# Mutating an antibody against the copper chaperone CopZ

Our target is the bacterial copper chaperone CopZ: MAVATIEVQGMTCQGCVKSVTKALQAVDGVTSTDVSLEKNQATVTYEEGKTTVSDLKLAIEDAGYDVA

We start from this antibody Fv, with each chain numbered sequentially: VH: QVQLLESGGKLVKPGGSLRLSCAASGFTIIDYYMIWIRQAPGKGLEWISYIRRKSGKKIYADSLMGRFTISRDNAKNSLYLQMNSLRTEDTAVYYCARHNRIINLKGPSGPYGMHWGQGTLVTVSS VL: DIVMTQSPLSLPVTPGEPASISCRSSQSLQDEDGINFLEWYLQKPGQSPQLLIYLASKRASGVPDRFSGSGSGTDFTLKISRVEAEDAGVYYCMQFNSRSLTFGGGTKVEIK

This is the structural model for those sequences.
């Protein structure tokens, strides 16, 4: 298991938090997510060998949010 | 069965406009990166634009910025390329493609990479 | 934009002999987990391109094991261990990220 902390721009409400959470949870190999509106970040626990940080960032961007 | 069918390629005079269509079947285009790529006669592959899956954000190659517009119609499951102010150097076969990027690193999570249509020929000539 | 440079431009090969094609990127294609986002495509005469290799080294479904990809970061290689007549065509490397999609210039493999 590995942990990635990804800065997420453009989250303004809990609806945004739910959208980012849903997008990350749909990635095969993600085991937990913690999306913080206050910190503008997503902390993702994932299985190395199933996914990668690049795909986690892409999933957030696919949901409509920029990644720093 | 995944299929991409481009249409609308024809002979057009310089300065003209043309709209290309790509009908997709066997998958839902909102779930994929949908892409236009062209190939001038005897030349290499040149990416034009793609639409990001879900959000639909449009990304363009720098060299073509401002003359071409990508769009999709999710209800018709179709991708489009509007080409304006056409030049002779725009003569090419235009391909529609999809890309399935989110991956399972232990093996494919469905067909990874690009699946290509057959192409449609656009000729820009006086 | 990421520039993809292939060599050689043309590669005549005797059937049964190996072939090697190089692709170099202007920026690293490797991510924080060491995964390299590089694909190889073959365009046979009169056909659309078809995927051979993804993630630098993984063969697509139905691709013979005489094709292998290797490399990391900015330097990548496609090898054909024993070229067959059906391998003739133009080979392209490609990168795809959140901002662009870029092809190499192509390598034409000809059967002598």

All structures and outcomes here come from a structural model, so they are plausible predictions that no experiment has checked.

## Step 1: light-chain D33N

We begin with light-chain D33N, which ranks worse than the starting design. In CDR-L1, Asp33 hydrogen-bonds to the target's Tyr46 and Val53 backbone, and rests against Thr52. Asparagine keeps the shape but drops the charge, and the model can no longer place the antibody reliably.

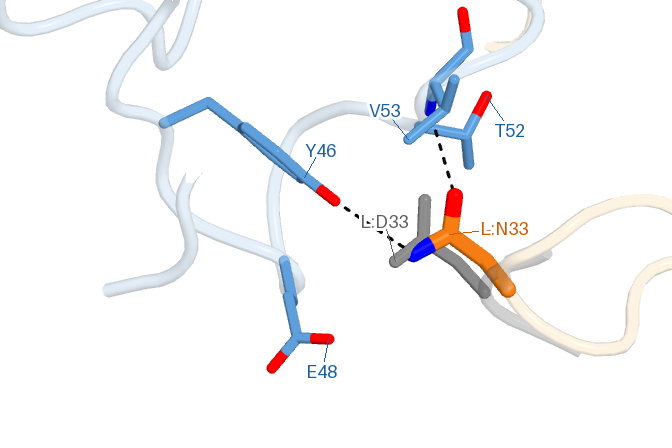
Light-chain D33N near the target's Tyr46, Thr52 and Val53, with the old side chain gray, the new one orange and target residues blue. These views use one predicted model apiece and draw its polar contacts as dashes; the text follows the consensus of the predictions, so the two can differ.

## Step 2: heavy-chain I103Y/K106V

Heavy-chain I103Y/K106V, in CDR-H3, is expected to hurt badly. Ile103 makes a backbone hydrogen bond to the target's Asp55, while Lys106 grazes its Gly49 and Lys50. The variant has no dependable pose, and we cannot divide the blame between the mutations.

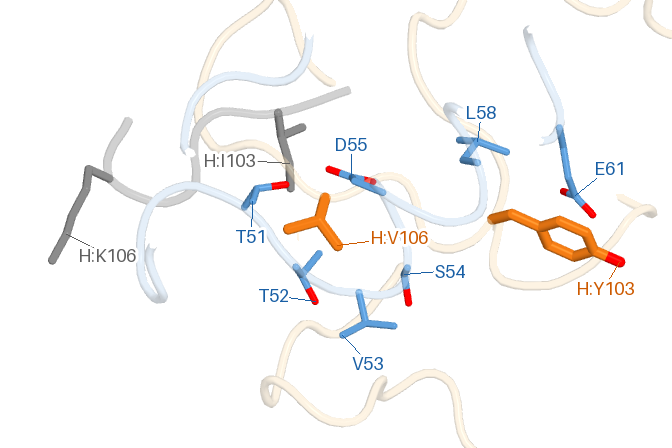
Heavy-chain I103Y/K106V laid onto the earlier pose, near the target's Thr52, Asp55 and Leu58.

## Step 3: heavy-chain I102R

With heavy-chain I102R, the modelled interface improves greatly, and this becomes the running best. Ile102 in CDR-H3 packs against the target's Asp55 and Leu58; arginine only brushes them.

The gains lie elsewhere in the heavy chain. Arg52 adds a salt bridge to the target's Asp66, Lys54 settles against its Asp62, and Tyr33 switches its hydrogen bond from Asp62 to Glu61, though Ser55 loses its backbone bond to Asp62. Extra positive charge may suit this acidic surface and favor a shifted fit.

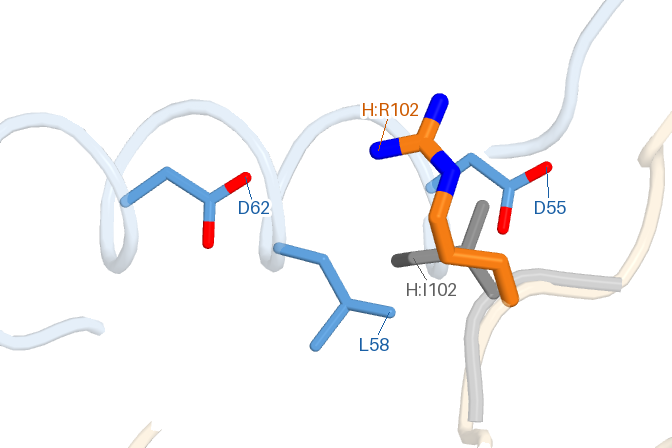
Heavy-chain I102R near the target's Asp55, Leu58 and Asp62, with the old binder laid onto the new pose.

## Step 4: heavy-chain R101K

Heavy-chain R101K ranks about level with the running best, which we keep. Arg101 in CDR-H3 now lies against the target's Leu58 and forms a salt bridge with Glu61. Lysine only skims that helix, while heavy-chain Lys106 picks up the target's Asp28. The bridge itself seems dispensable.

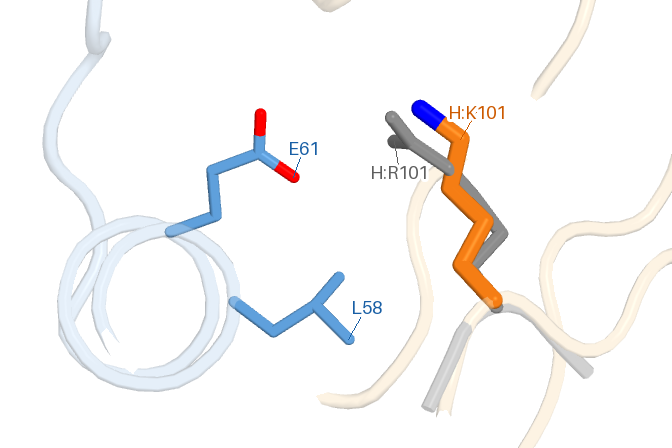
Heavy-chain R101K beside the target's Leu58 and Glu61.

## Step 5: light-chain F37Q

Predicted affinity decreases sharply with light-chain F37Q. Phe37 in CDR-L1 sits against the target's Ser54, whereas glutamine finds no lasting contact. Light-chain Asp33 trades its bond to the target's Tyr46 for one to the Ser54 backbone, and heavy-chain Tyr33 leaves the target's Leu58. The flat, rigid ring probably steadies the wider interface.

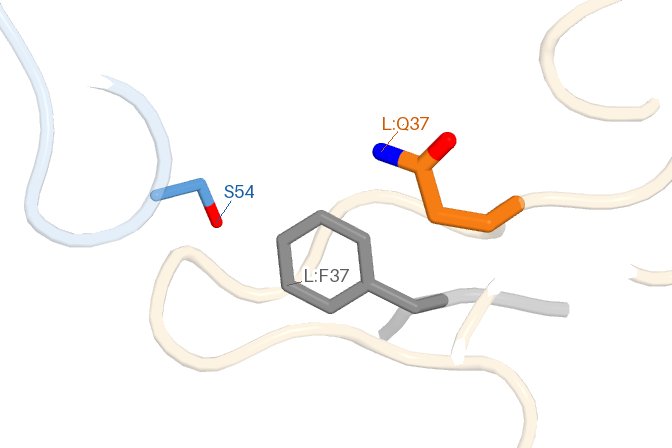
Light-chain F37Q beside the target's Ser54.

## Step 6: heavy-chain R101L

Heavy-chain R101L is expected to hurt. Leucine preserves the packing on the target's Leu58 but loses the Glu61 salt bridge, and new hydrogen bonds to Glu61 from heavy-chain Ser55 and light-chain Ser98 do not compensate. Since lysine was tolerated, positive charge may be what counts here.

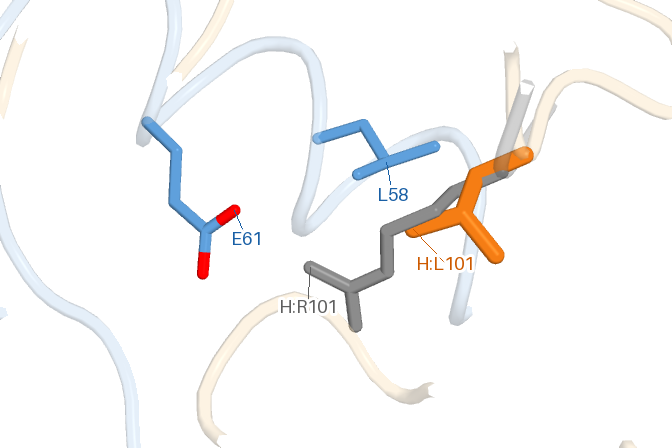
Heavy-chain R101L beside the target's Leu58 and Glu61.

## Step 7: heavy-chain R52I

The modelled interface deteriorates severely with heavy-chain R52I. From CDR-H2, Arg52 forms salt bridges with both Glu61 and Asp66 of the target. Isoleucine is short and uncharged and hardly reaches Glu61, presumably leaving both carboxylates short of a partner.

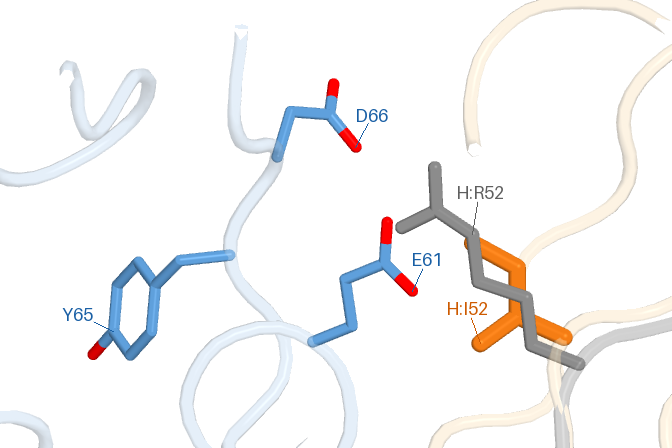
Heavy-chain R52I near the target's Glu61 and Asp66.

## Step 8: heavy-chain N104G

For heavy-chain N104G, predicted affinity is essentially unchanged, so asparagine stays. Asn104 in CDR-H3 has no persistent target contact at this stage. Glycine gains a backbone hydrogen bond to the target's Asp55, but its greater flexibility may offset that.

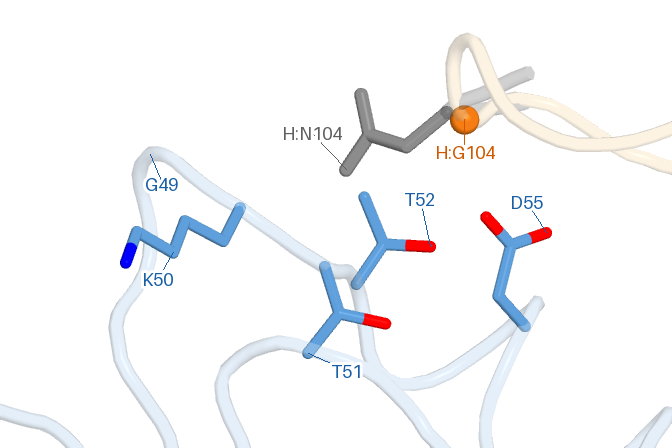
Heavy-chain N104G near the target's Thr52 and Asp55.

## Step 9: heavy-chain I103Y

On its own, heavy-chain I103Y ranks worse than the running best. Tyrosine retains the backbone bond to the target's Asp55 and even adds packing on Thr52. The contacts do not explain the loss, though the ring may be too bulky.

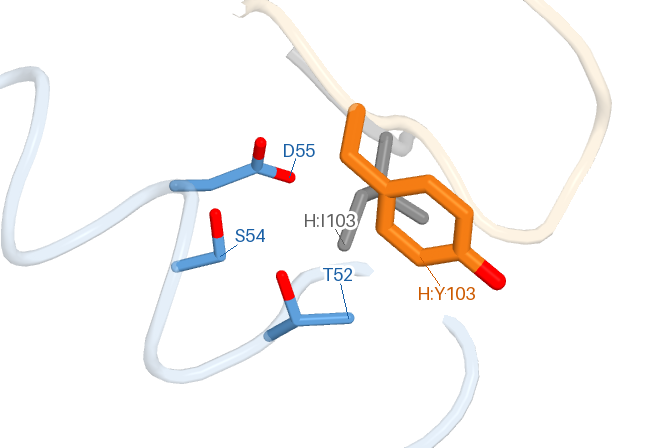
Heavy-chain I103Y near the target's Thr52 and Asp55.

## Step 10: heavy-chain I103R

Heavy-chain I103R brings a steep decrease in predicted affinity. Isoleucine supports the backbone bond to the target's Asp55; with arginine, the pose becomes uncertain. So a nearby acid does not guarantee that arginine fits. Together with tyrosine, this suggests a preference for a compact hydrophobic side chain.

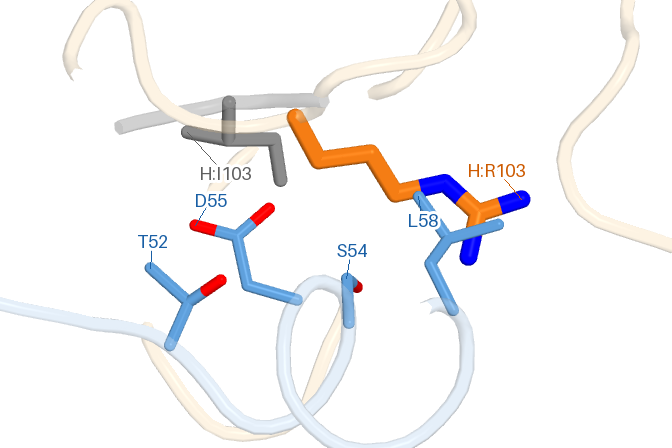
Heavy-chain I103R near the target's Thr52, Asp55 and Leu58.

## Step 11: heavy-chain R52H/I103P

Next comes heavy-chain R52H/I103P, which ranks far worse. No reliable pose emerges. Histidine lacks the reach and steady charge that Arg52 offers the target's Glu61 and Asp66, and proline has no backbone NH to offer its Asp55. Either or both could be responsible.

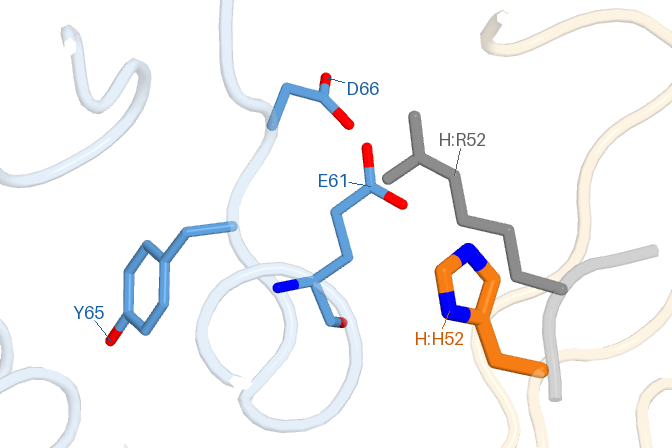
The R52H site of heavy-chain R52H/I103P, near the target's Glu61 and Asp66.

## Step 12: light-chain D33N

Light-chain D33N, now on the I102R background, is again expected to hurt. This time asparagine keeps the hydrogen bonds to the target's Tyr46 and Val53 backbone, along with the packing. The contacts give no clear reason, but a charged carboxylate may accept those bonds more strongly.

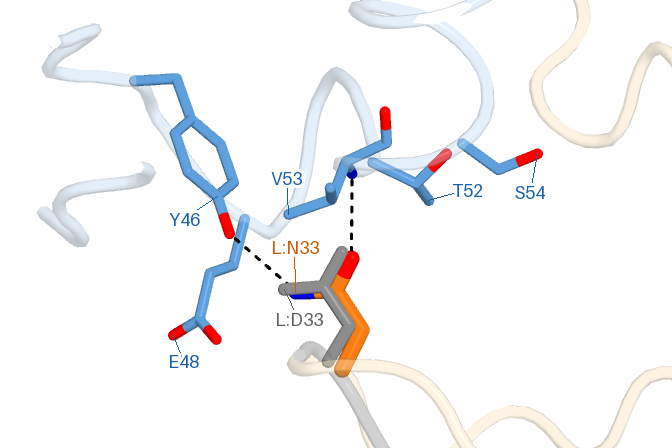
Light-chain D33N near the target's Tyr46, Thr52 and Val53.

## Step 13: light-chain I35P

With light-chain I35P, the modelled interface deteriorates drastically. Ile35 leans on the target's Thr52, and with proline the model cannot settle on a pose. Proline constrains the backbone and may distort CDR-L1, which also carries Asp33 and Phe37.

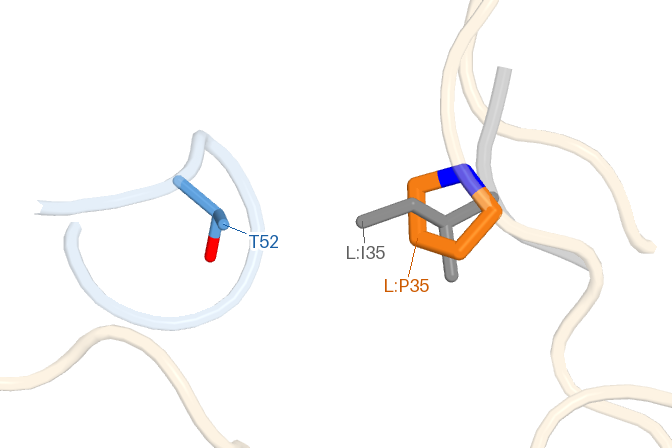
Light-chain I35P laid onto the earlier pose, beside the target's Thr52.

## Step 14: heavy-chain K54F/K57Y

Heavy-chain K54F/K57Y, in CDR-H2, ranks far below the running best. Lys54 lies against the target's Asp62, and Lys57 forms a salt bridge with its Asp66. The aromatic pair yields no trustworthy pose. Removing two positive charges beside these acids is a likely cause, though neither mutation is tested alone.

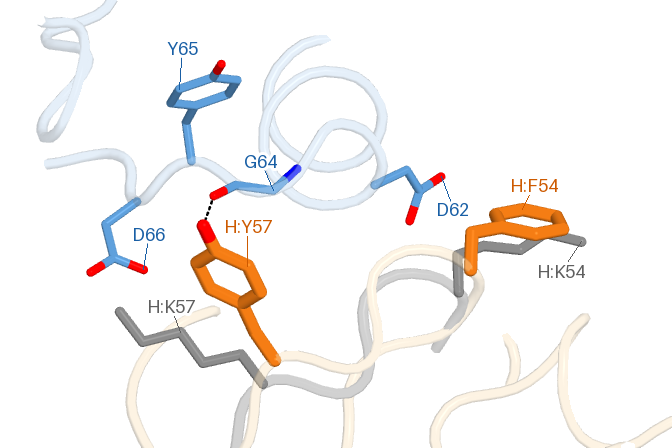
Heavy-chain K54F/K57Y near the target's Asp62 and Asp66.

## Step 15: heavy-chain S55T/light-chain I35Y

Heavy-chain S55T/light-chain I35Y is expected to help, and both join the running best. Like serine, Thr55 lightly touches the target's Glu61, Asp62 and Gly64, and it also reaches Ala63. Tyr35 packs on the target's Thr52, as isoleucine did.

Heavy-chain Ile103 now meets Thr52 too, while heavy-chain Arg101 gives up its bridge to Glu61. Larger side chains may fill the interface better, but we cannot credit either separately.

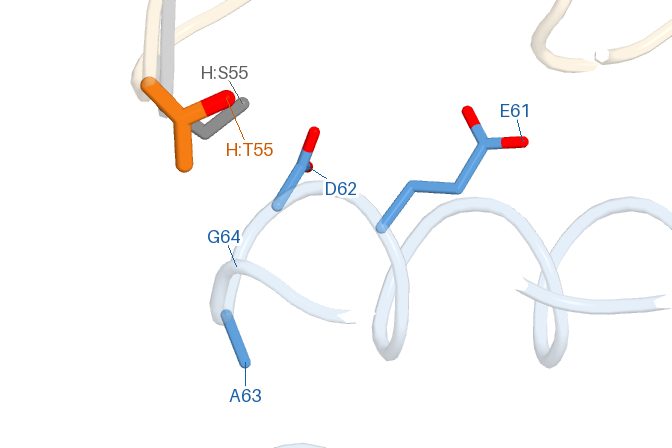
The heavy-chain S55T site near the target's Glu61, Asp62, Ala63 and Gly64.

## Step 16: light-chain S98R

Predicted affinity increases with light-chain S98R, and we carry it forward. Ser98 in CDR-L3 makes only glancing contact with the target's Glu61 and Val67. Arginine forms a salt bridge with Glu61, lies along the target's Lys57, and hydrogen-bonds to both the side chain and backbone of Ser54. Its length and charge appear to let it grip two turns of the helix.

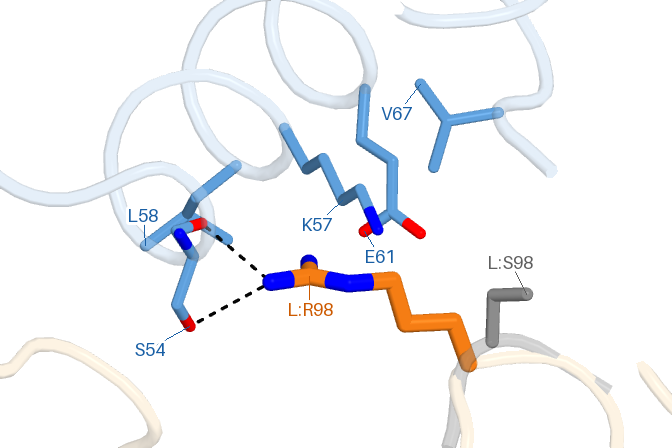
Light-chain S98R near the target's Ser54, Lys57 and Glu61.

## What CopZ wants from a binder

Our best design combines heavy-chain S55T/I102R with light-chain I35Y/S98R, and ranks far better than the start: VH: QVQLLESGGKLVKPGGSLRLSCAASGFTIIDYYMIWIRQAPGKGLEWISYIRRKTGKKIYADSLMGRFTISRDNAKNSLYLQMNSLRTEDTAVYYCARHNRRINLKGPSGPYGMHWGQGTLVTVSS VL: DIVMTQSPLSLPVTPGEPASISCRSSQSLQDEDGYNFLEWYLQKPGQSPQLLIYLASKRASGVPDRFSGSGSGTDFTLKISRVEAEDAGVYYCMQFNRRSLTFGGGTKVEIK

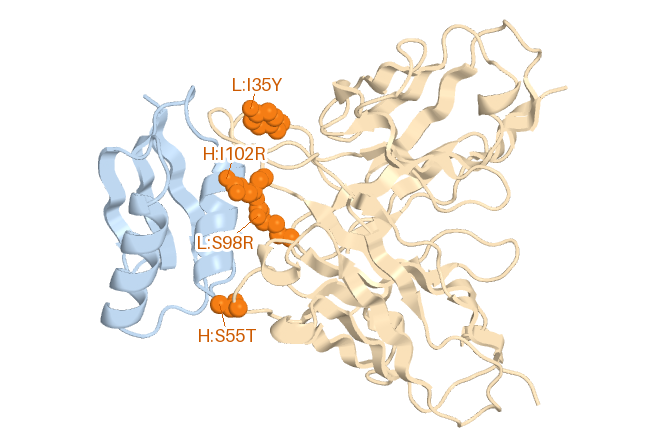
The whole final complex, with the target pale blue, the binder pale orange and the mutated side chains as orange spheres.

The predictions favor long, positive side chains facing the target's Glu61, Asp62 and Asp66. Heavy-chain Arg52, Arg53 and Lys57 and light-chain Arg98 supply salt bridges, with heavy-chain Lys54 alongside. They also favor arginine at heavy-chain 102, near the target's Leu58, and arginine or lysine at 101.

Around the target's Tyr46 and Thr52 to Asp55, the preference is for close packing and hydrogen bonds. That means light-chain Asp33 as an acceptor, Tyr35 and Phe37 for packing, and a compact heavy-chain Ile103 whose backbone reaches Asp55. Light-chain Glu32, never varied, pairs with the target's Lys57.

The model argues against removing positive charge from CDR-H2, neutralizing light-chain Asp33, replacing light-chain Phe37 with glutamine, and putting proline at light-chain 35 or a larger side chain at heavy-chain 103.